The binder covers one face of a bacterial acyl carrier protein: a helix and the stretches of chain on either side of it, where exposed hydrophobic side chains lie among acidic ones.

Target sequence: MDRSKLLEQVVDVIADTLSVKKEAINEDTNLVDDIQVDSLDMVDLVLAIEQEFGIEIKDEDITPDIKTIKDVVELLEKYLKI

Starting antibody Fv: VH: QVQLQESGPGLVKPSETLSLTCTVSGGSISTFRYQWGWIRQPPGKGLEWIGSIDYWGITKYNPSLKSRVTISVDTSKNQFSLKMNSMTAADTAVYYCARRERLRGPSSTSKLVTAIPYWGQGTLVTVSS VL: QSALTQPPSVSGAPGQRVAISCTGSSANIVGGIDFHWYQQLPRTAPKLLIYGNDQLPSGVPDRFSGSQSGTSASLVITGLQPEDEADYFCQSGPDRDRRIVFGTGTKVTVL

The predicted pose of the binder on its target:
Amino acid sequence: MDRSKLLEQVVDVIADTLSVKKEAINEDTNLVDDIQVDSLDMVDLVLAIEQEFGIEIKDEDITPDIKTIKDVVELLEKYLKI
Amino acid sequence: QVQLQESGPGLVKPSETLSLTCTVSGGSISTFRYQWGWIRQPPGKGLEWIGSIDYWGITKYNPSLKSRVTISVDTSKNQFSLKMNSMTAADTAVYYCARRERLRGPSSTSKLVTAIPYWGQGTLVTVSS
Amino acid sequence: QSALTQPPSVSGAPGQRVAISCTGSSANIVGGIDFHWYQQLPRTAPKLLIYGNDQLPSGVPDRFSGSQSGTSASLVITGLQPEDEADYFCQSGPDRDRRIVFGTGTKVTVL
């Protein structure tokens, strides 16, 4: 899977989970500042990503450094080893 | 299997501060997956939510209690705590700690809901005057 | 803050059906329209009985069922058993402020 395809899948999951239009988000979108994700939304998002990609994200990988959709994609590249 | 156990004094004098601790065993408190909360029940009466704390340290409190309540976490001891100041006789209750979870509905839906599947056994706190 | 309204008590003989209503208004429904139910046996902590309106946790007998319509929810016990004698609380929430609202509670008496 290339990064462009991965980004598209992540955008789809985020848009569906948060009920946000996918046209309004891109890899530079900040989850908190741009779409007002709160901590409950973050739990929902992590669970949806785990289900979509068949992975289990460790608690220590959920850090304040995860701010944008690009950060989410980079974390996923680590777990998917791409 | 996760277990929650309240500890603290059973008797508090009016105007003083209640301090309760919940010890979590059989699982780690340091996880984003759960929120850790306090609920109380006056004898013979209903349940009242006090507040909760999440993995990031964000607290949410019942508006009617917010000015008197602090919830905190001690990850090194796998515990979370309740402090409630200015206690009165009306605060006499059984206090429960609890773990809140996001639960999935039927496998054909993507909707998540938040419920409280794990409760401590409760501790009675009496405010004597 | 505001409680969801439940009848104070209901009763039935063993084997009968009882139903417990839980009524909110649009103003005091938190977290959407998902209702949860808790069973509290005498001198015990509440136990999650139903979540998400109609989902039974593992170990809960299928004689318990739940439903939701508008701002109201219902818990039904069919084939009532003596061990079902308990207090039952509905719950809505949490909202974005993590608020939880419990119902006023219903005592079920088995005759």

Numbering is sequential along each chain. Binder residues are marked VH or VL, and unmarked residues belong to the target. All structures and effects come from computation, not experiment. Each design is made from and compared with the parent sequence, the best so far, and its mutations are carried forward only where stated.

## Design 1: VH L112I

VH Leu112, in CDR-H3, rests against Asp44 and Leu47. The mutation L112I is expected to reduce affinity. Isoleucine keeps the Leu47 contact but loses Asp44, probably because branching nearer the backbone fits the helix surface less well.

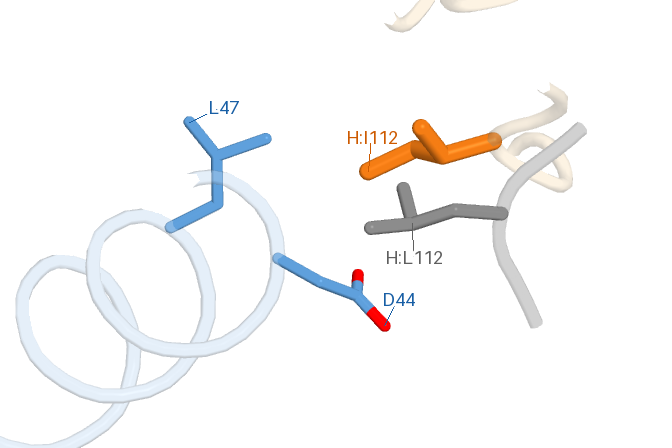
VH L112I beside Asp44 and Leu47, with the old side chain gray, the new one orange and target residues blue. Only one of the repeated predictions is pictured each time, with dashes for its possible hydrogen bonds; some don't hold up in repeat predictions, and the text doesn't count them.

## Design 2: VH Y55E

Y55E replaces a CDR-H2 tyrosine that hydrogen-bonds to the backbone of Asp59. It is predicted to be damaging. Glutamate only grazes Ser39, and the binder shifts, losing hydrogen bonds to Asp59 and Gln51. A negative charge is probably unwelcome on this acidic surface.

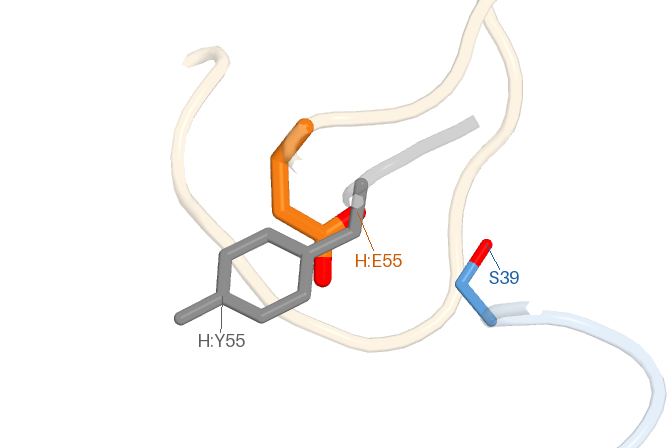
VH Y55E near Ser39, with the old binder superimposed on the new pose.

## Design 3: VH R102K

VH Arg102, in CDR-H3, lies against Leu40 and Val43 and forms a salt bridge with Asp44. R102K is expected to enhance affinity greatly, and this design becomes the parent sequence.

Lysine keeps those interactions and also packs against Asp44. The binder resettles: VH Phe32 reaches Met42 and the VH Tyr34 backbone bonds to Ser39, while the salt bridge from VH Arg33 to Glu50 is among the contacts lost. Lysine's smaller charged tip may let the helix sit more snugly.

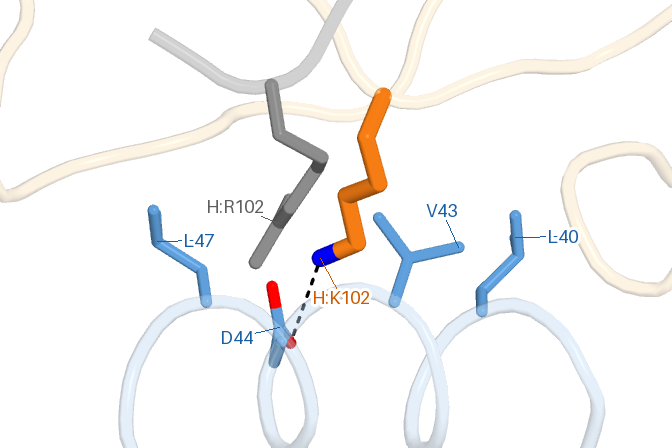
VH R102K with Leu40, Val43, Asp44 and Leu47.

## Design 4: VH S110Y

S110Y enlarges a CDR-H3 serine that brushes Gln51. Predicted affinity is essentially unchanged. The ring packs against Gln51 and VH Trp56 gains Pro64, but VH Thr114 loses Leu40, so the changes may cancel.

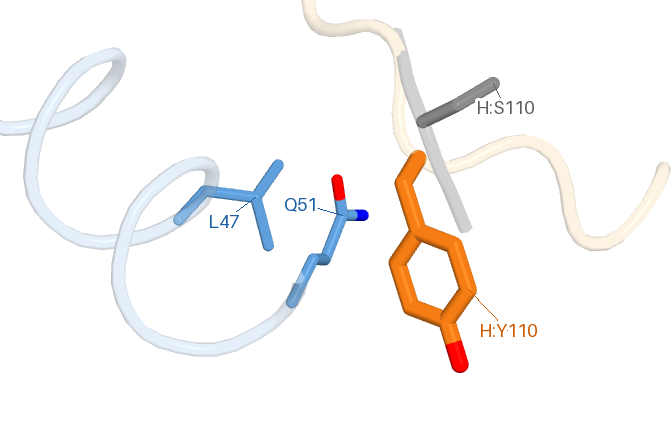
VH S110Y near Leu47 and Gln51.

## Design 5: VH Q35G, D54N, K102R

VH Gln35 bonds to Asp38 and touches Leu40. VH Asp54 bonds to the Ser39 backbone, close to the like charge of Asp38, and VH Lys102 holds Leu40, Val43 and Asp44. Together, Q35G, D54N and K102R are expected to hurt badly.

Glycine makes no steady contact, and arginine keeps the salt bridge but loses Leu40. Asparagine still bonds to Ser39, so any relief of charge repulsion seems outweighed by the other losses.

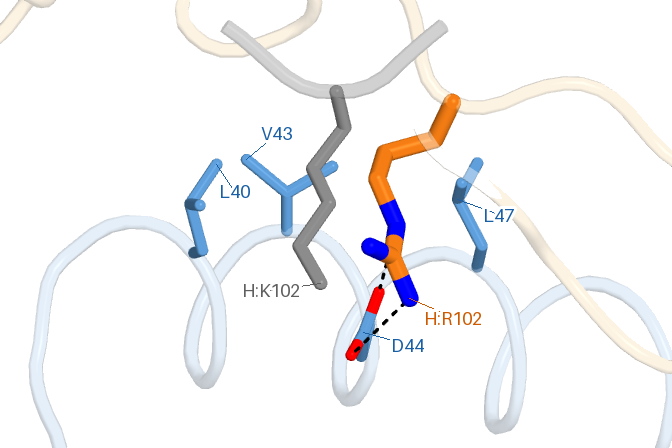
VH K102R with Leu40, Val43, Asp44 and Leu47.

## Design 6: VH F32V, Q35S, T109N

VH Phe32, in CDR-H1, lies among Met42, Val43, Val46, Asp59 and Ile62, with its backbone bonded to Ser39. VH Gln35 meets Asp38 and Leu40, while VH Thr109 has no steady partner. A large drop in affinity is predicted for F32V, Q35S and T109N combined.

Valine reaches only Val43 and Ile62, serine loses both partners, and asparagine skims Gln51. The shortened CDR-H1 side chains probably leave the interface underfilled, though neither is tested alone.

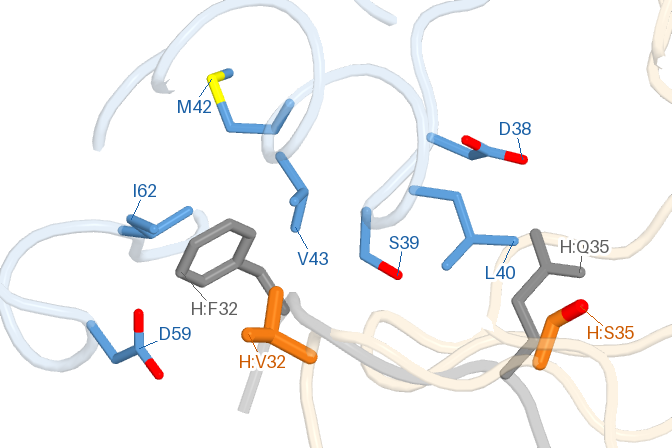
VH F32V and Q35S with Asp38, Ser39, Leu40, Met42, Val43, Asp59 and Ile62.

## Design 7: VH D54Q, W56F, T114M

VH Asp54 bonds to Ser39, VH Trp56 covers Val32, Asp38, Ser39 and Met42, and VH Thr114 touches Leu40. The set D54Q, W56F and T114M is predicted to be severely damaging. No reliable binding pose emerges, so the new contacts are unknown. A smaller ring or crowding from the longer side chains could be responsible.

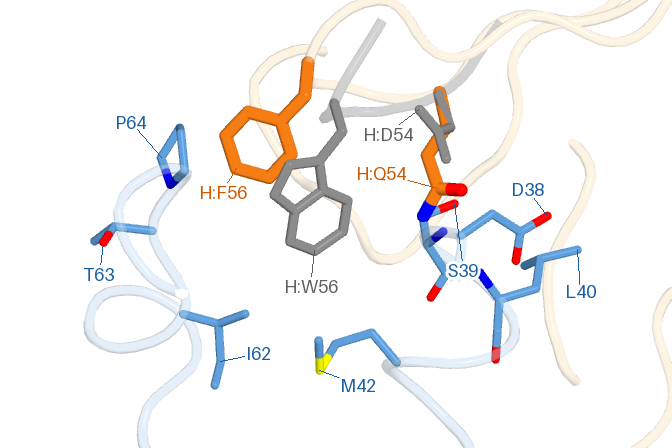
VH W56F and D54Q, overlaid on the parent pose, near Asp38, Ser39, Leu40, Met42 and Ile62 to Pro64.

## Design 8: VH I58V, K60R and VL G31P

In CDR-H2, VH Ile58 contacts Val32 and Asp38. Neither VH Lys60 nor VL Gly31 touches the target steadily. The three mutations are expected to help, and all enter the parent sequence.

Valine keeps both contacts, arginine grazes Gln36 and Asp38, and proline stays clear of the target. VH Trp56 now packs against Ile62 and Pro64 and bonds to the Pro64 backbone. Better seating of this tryptophan may explain the gain, but no single mutation can be credited.

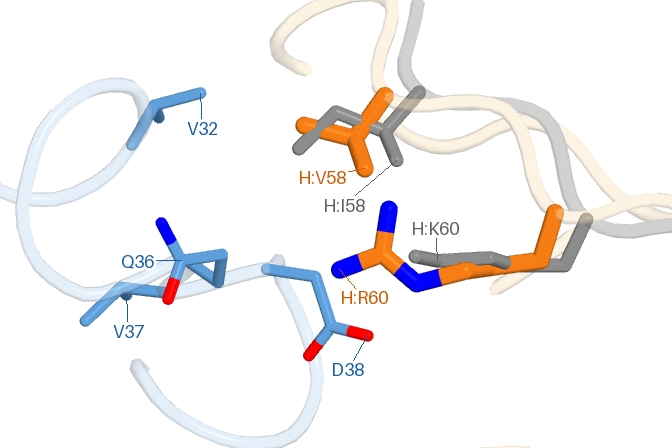
VH I58V and K60R with Val32, Gln36, Val37 and Asp38.

## Design 9: VH R100L, T114A and VL G93Y

VH Arg100 and VH Thr114 both touch Leu40, whereas VL Gly93 has no steady contact. The combination is predicted to be tolerated, without gain. Leucine and tyrosine both pack against Leu40 as alanine recedes, suggesting that several arrangements can cover it. At Asp38, a salt bridge from VH Arg60 replaces one from VL Arg98.

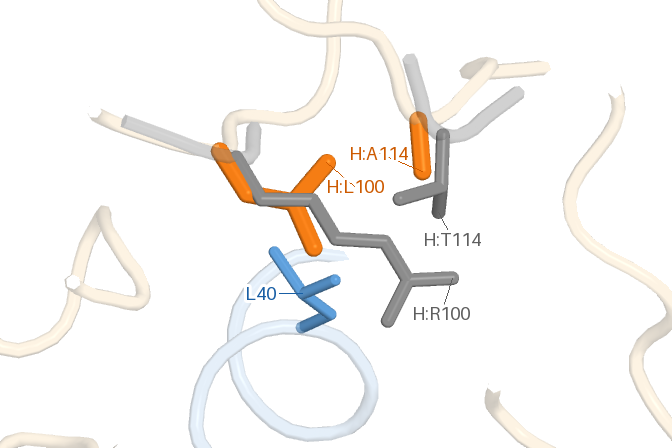
VH R100L and T114A around Leu40.

## Design 10: VH F32L, Y55F, K102R

VH Phe32 fills the patch around Met42 and Val46. VH Tyr55 bonds to the Ile62 backbone and lies on Thr63 and Pro64, and VH Lys102 spans Leu40, Val43 and Asp44. F32L, Y55F and K102R together are expected to reduce affinity sharply.

Leucine misses Val46 and Asp59, and phenylalanine lacks the hydroxyl for the Ile62 bond. Arginine adds a salt bridge to Asp41 but leaves Val43. The extra charge pairing apparently cannot offset the losses.

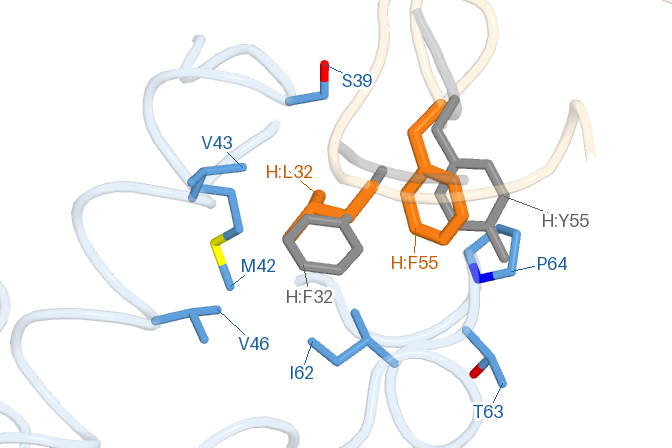
VH F32L and Y55F with Ser39, Met42, Val43, Val46 and Ile62 to Pro64.

## Design 11: VL R98K

VL Arg98, in CDR-L3, forms salt bridges with Asp38 and Asp41. R98K is expected to leave affinity about the same. Lysine keeps both bridges and bonds to the Gln36 backbone, so positive charge seems to matter more than shape here.

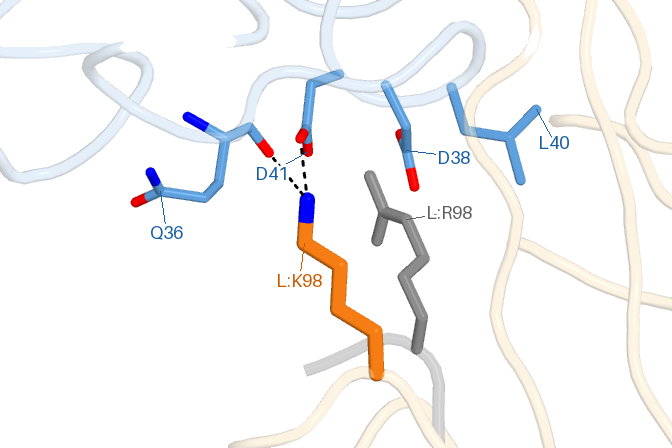
VL R98K with Gln36, Asp38, Leu40 and Asp41.

## Design 12: VL G93Y

G93Y is tried alone, at a CDR-L3 glycine with no steady contact. The predicted effect is neutral. Tyrosine finds no partner, suggesting that its Leu40 contact in design 9 depends on the accompanying VH mutations.

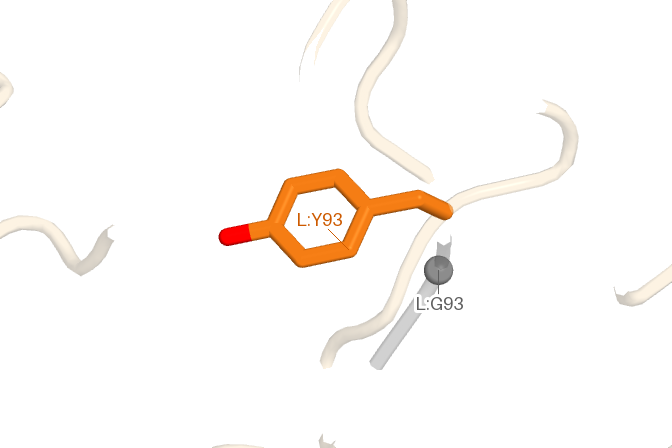
VL G93Y, with no target residue near enough to show.

## Design 13: VH V58I, R60K, K102R

VH Val58 touches Val32 and Asp38, VH Arg60 grazes Gln36 and Asp38, and VH Lys102 grips Leu40, Val43 and Asp44. V58I, R60K and K102R restore the starting VH and are predicted to be highly damaging.

Both CDR-H2 positions lose contact. Arginine keeps its salt bridge, but the Met42 and Ser39 contacts gained in design 3 disappear. That reversal points to VH position 102 as a likely major cause.

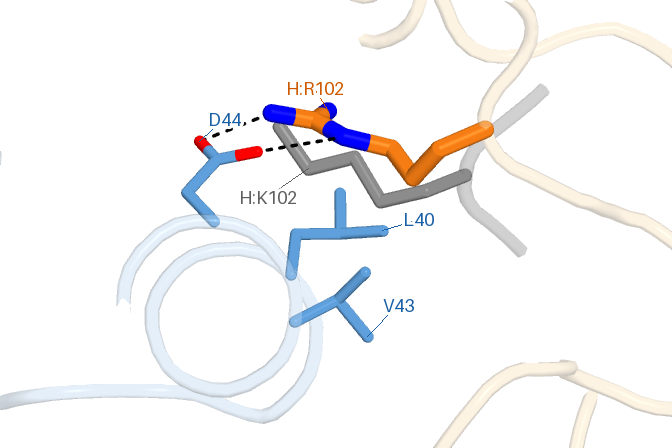
VH K102R with Leu40, Val43 and Asp44.

## Design 14: VL D97T

D97T removes a CDR-L3 charge that has no steady target partner. It is expected neither to help nor to hurt. Threonine also makes no contact, and VH Arg100 leaves Leu40 at no evident cost.

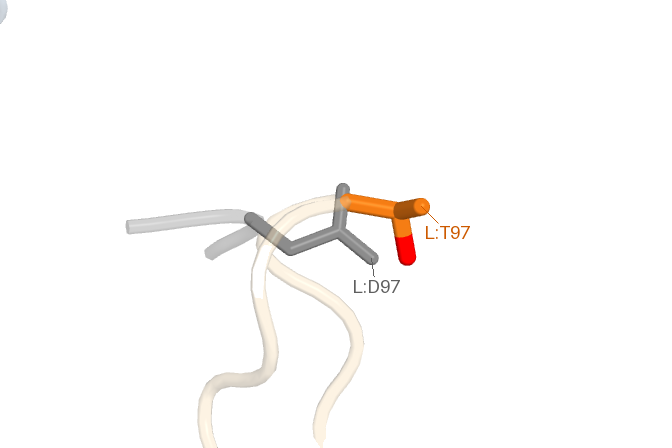
VL D97T, with no target residue in range.

## Design 15: VL L56R

VL Leu56, in CDR-L2, is off the interface. L56R is predicted to be tolerated but no better. Arginine is probably too distant to pair with the target's acids.

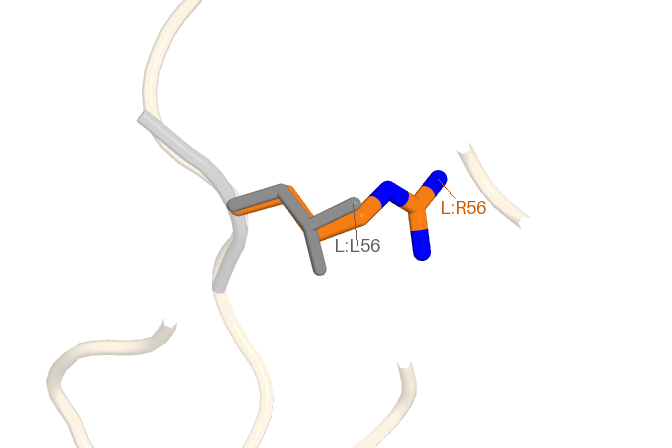
VL L56R, without nearby target residues.

## Design 16: VL N28D

N28D alters a CDR-L1 asparagine with no stable contact. Little change in affinity is expected. Aspartate also stays clear of the target, which presumably makes its charge harmless.

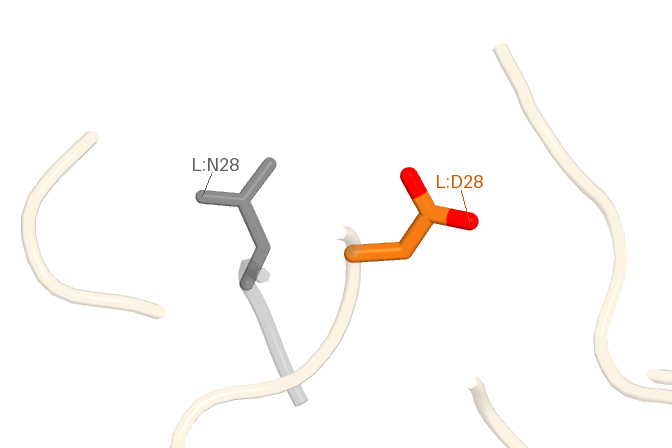
VL N28D, with the old binder superimposed on the new pose and no target residue nearby.

## Design 17: VH F32W, Y55M and VL D54S

VH Phe32 occupies the hydrophobic patch, VH Tyr55 meets Ile62, Thr63 and Pro64, and VL Asp54 has no steady contact. Predicted affinity holds level with F32W, Y55M and D54S.

Tryptophan covers the same patch and bonds to Asp59, though the backbone bond to Ser39 goes. Methionine keeps Thr63 and Pro64 without the Ile62 bond, and serine touches nothing. Preserved bulk may be what keeps the design even.

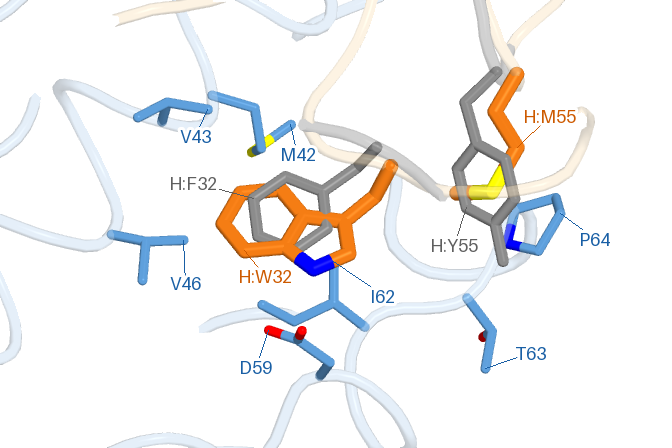
VH F32W and Y55M with Met42, Val43, Val46, Asp59 and Ile62 to Pro64.

## Design 18: VH R60K, S110G and VL I100V

VH Arg60 brushes Gln36 and Asp38, VH Ser110 brushes Leu47 and Gln51, and VL Ile100 has no steady partner. These mutations are jointly predicted to be neutral. Lysine still grazes Asp38 and glycine Leu47, while valine makes no contact. Arginine therefore seems dispensable at VH position 60.

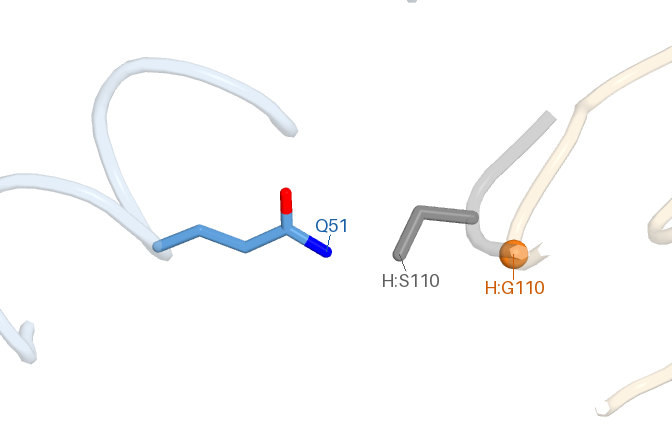
VH S110G near Gln51.

## What the target favors

The best sequence is design 8, carrying VH I58V, K60R and R102K and VL G31P. It has a confidently modelled interface and is expected to bind far better than the start.

Final sequence: VH: QVQLQESGPGLVKPSETLSLTCTVSGGSISTFRYQWGWIRQPPGKGLEWIGSIDYWGVTRYNPSLKSRVTISVDTSKNQFSLKMNSMTAADTAVYYCARREKLRGPSSTSKLVTAIPYWGQGTLVTVSS VL: QSALTQPPSVSGAPGQRVAISCTGSSANIVPGIDFHWYQQLPRTAPKLLIYGNDQLPSGVPDRFSGSQSGTSASLVITGLQPEDEADYFCQSGPDRDRRIVFGTGTKVTVL

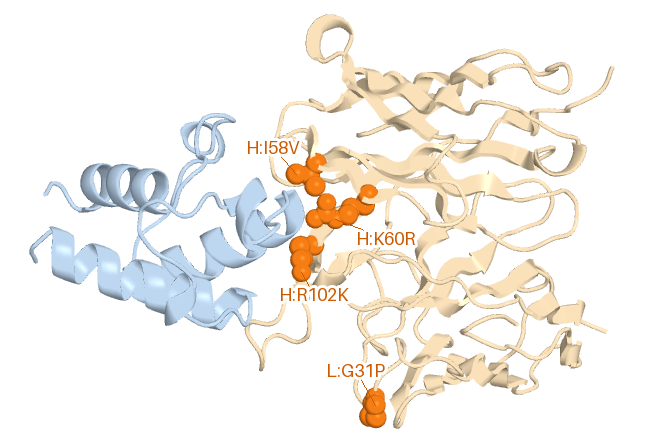
The whole final complex, with the target pale blue, the binder pale orange and side chains that differ from the start as orange spheres.

The predictions favor a large aromatic at VH 32 over Met42, Val43, Val46 and Ile62, tryptophan at VH 56 between Val32, Met42 and Pro64, and a bulky uncharged residue at VH 55. Glutamine at VH 35 and the CDR-H1 backbone supply hydrogen bonds to Asp38 and Ser39. Leucine at VH 112 suits Leu47.

Positive charge is favored where it meets an acid directly. The clearest preference is lysine at VH 102, which pairs with Asp44 while covering Leu40 and Val43. VL Arg96 pairs with Asp41, and either arginine or lysine at VL 98 serves Asp38 and Asp41.

The predictions argue against arginine at VH 102, glutamate at VH 55 and isoleucine at VH 112. Shrinking VH 32, 35 or 56 also looks risky, although that evidence comes from combined mutations. Single mutations away from the interface bring no predicted gain.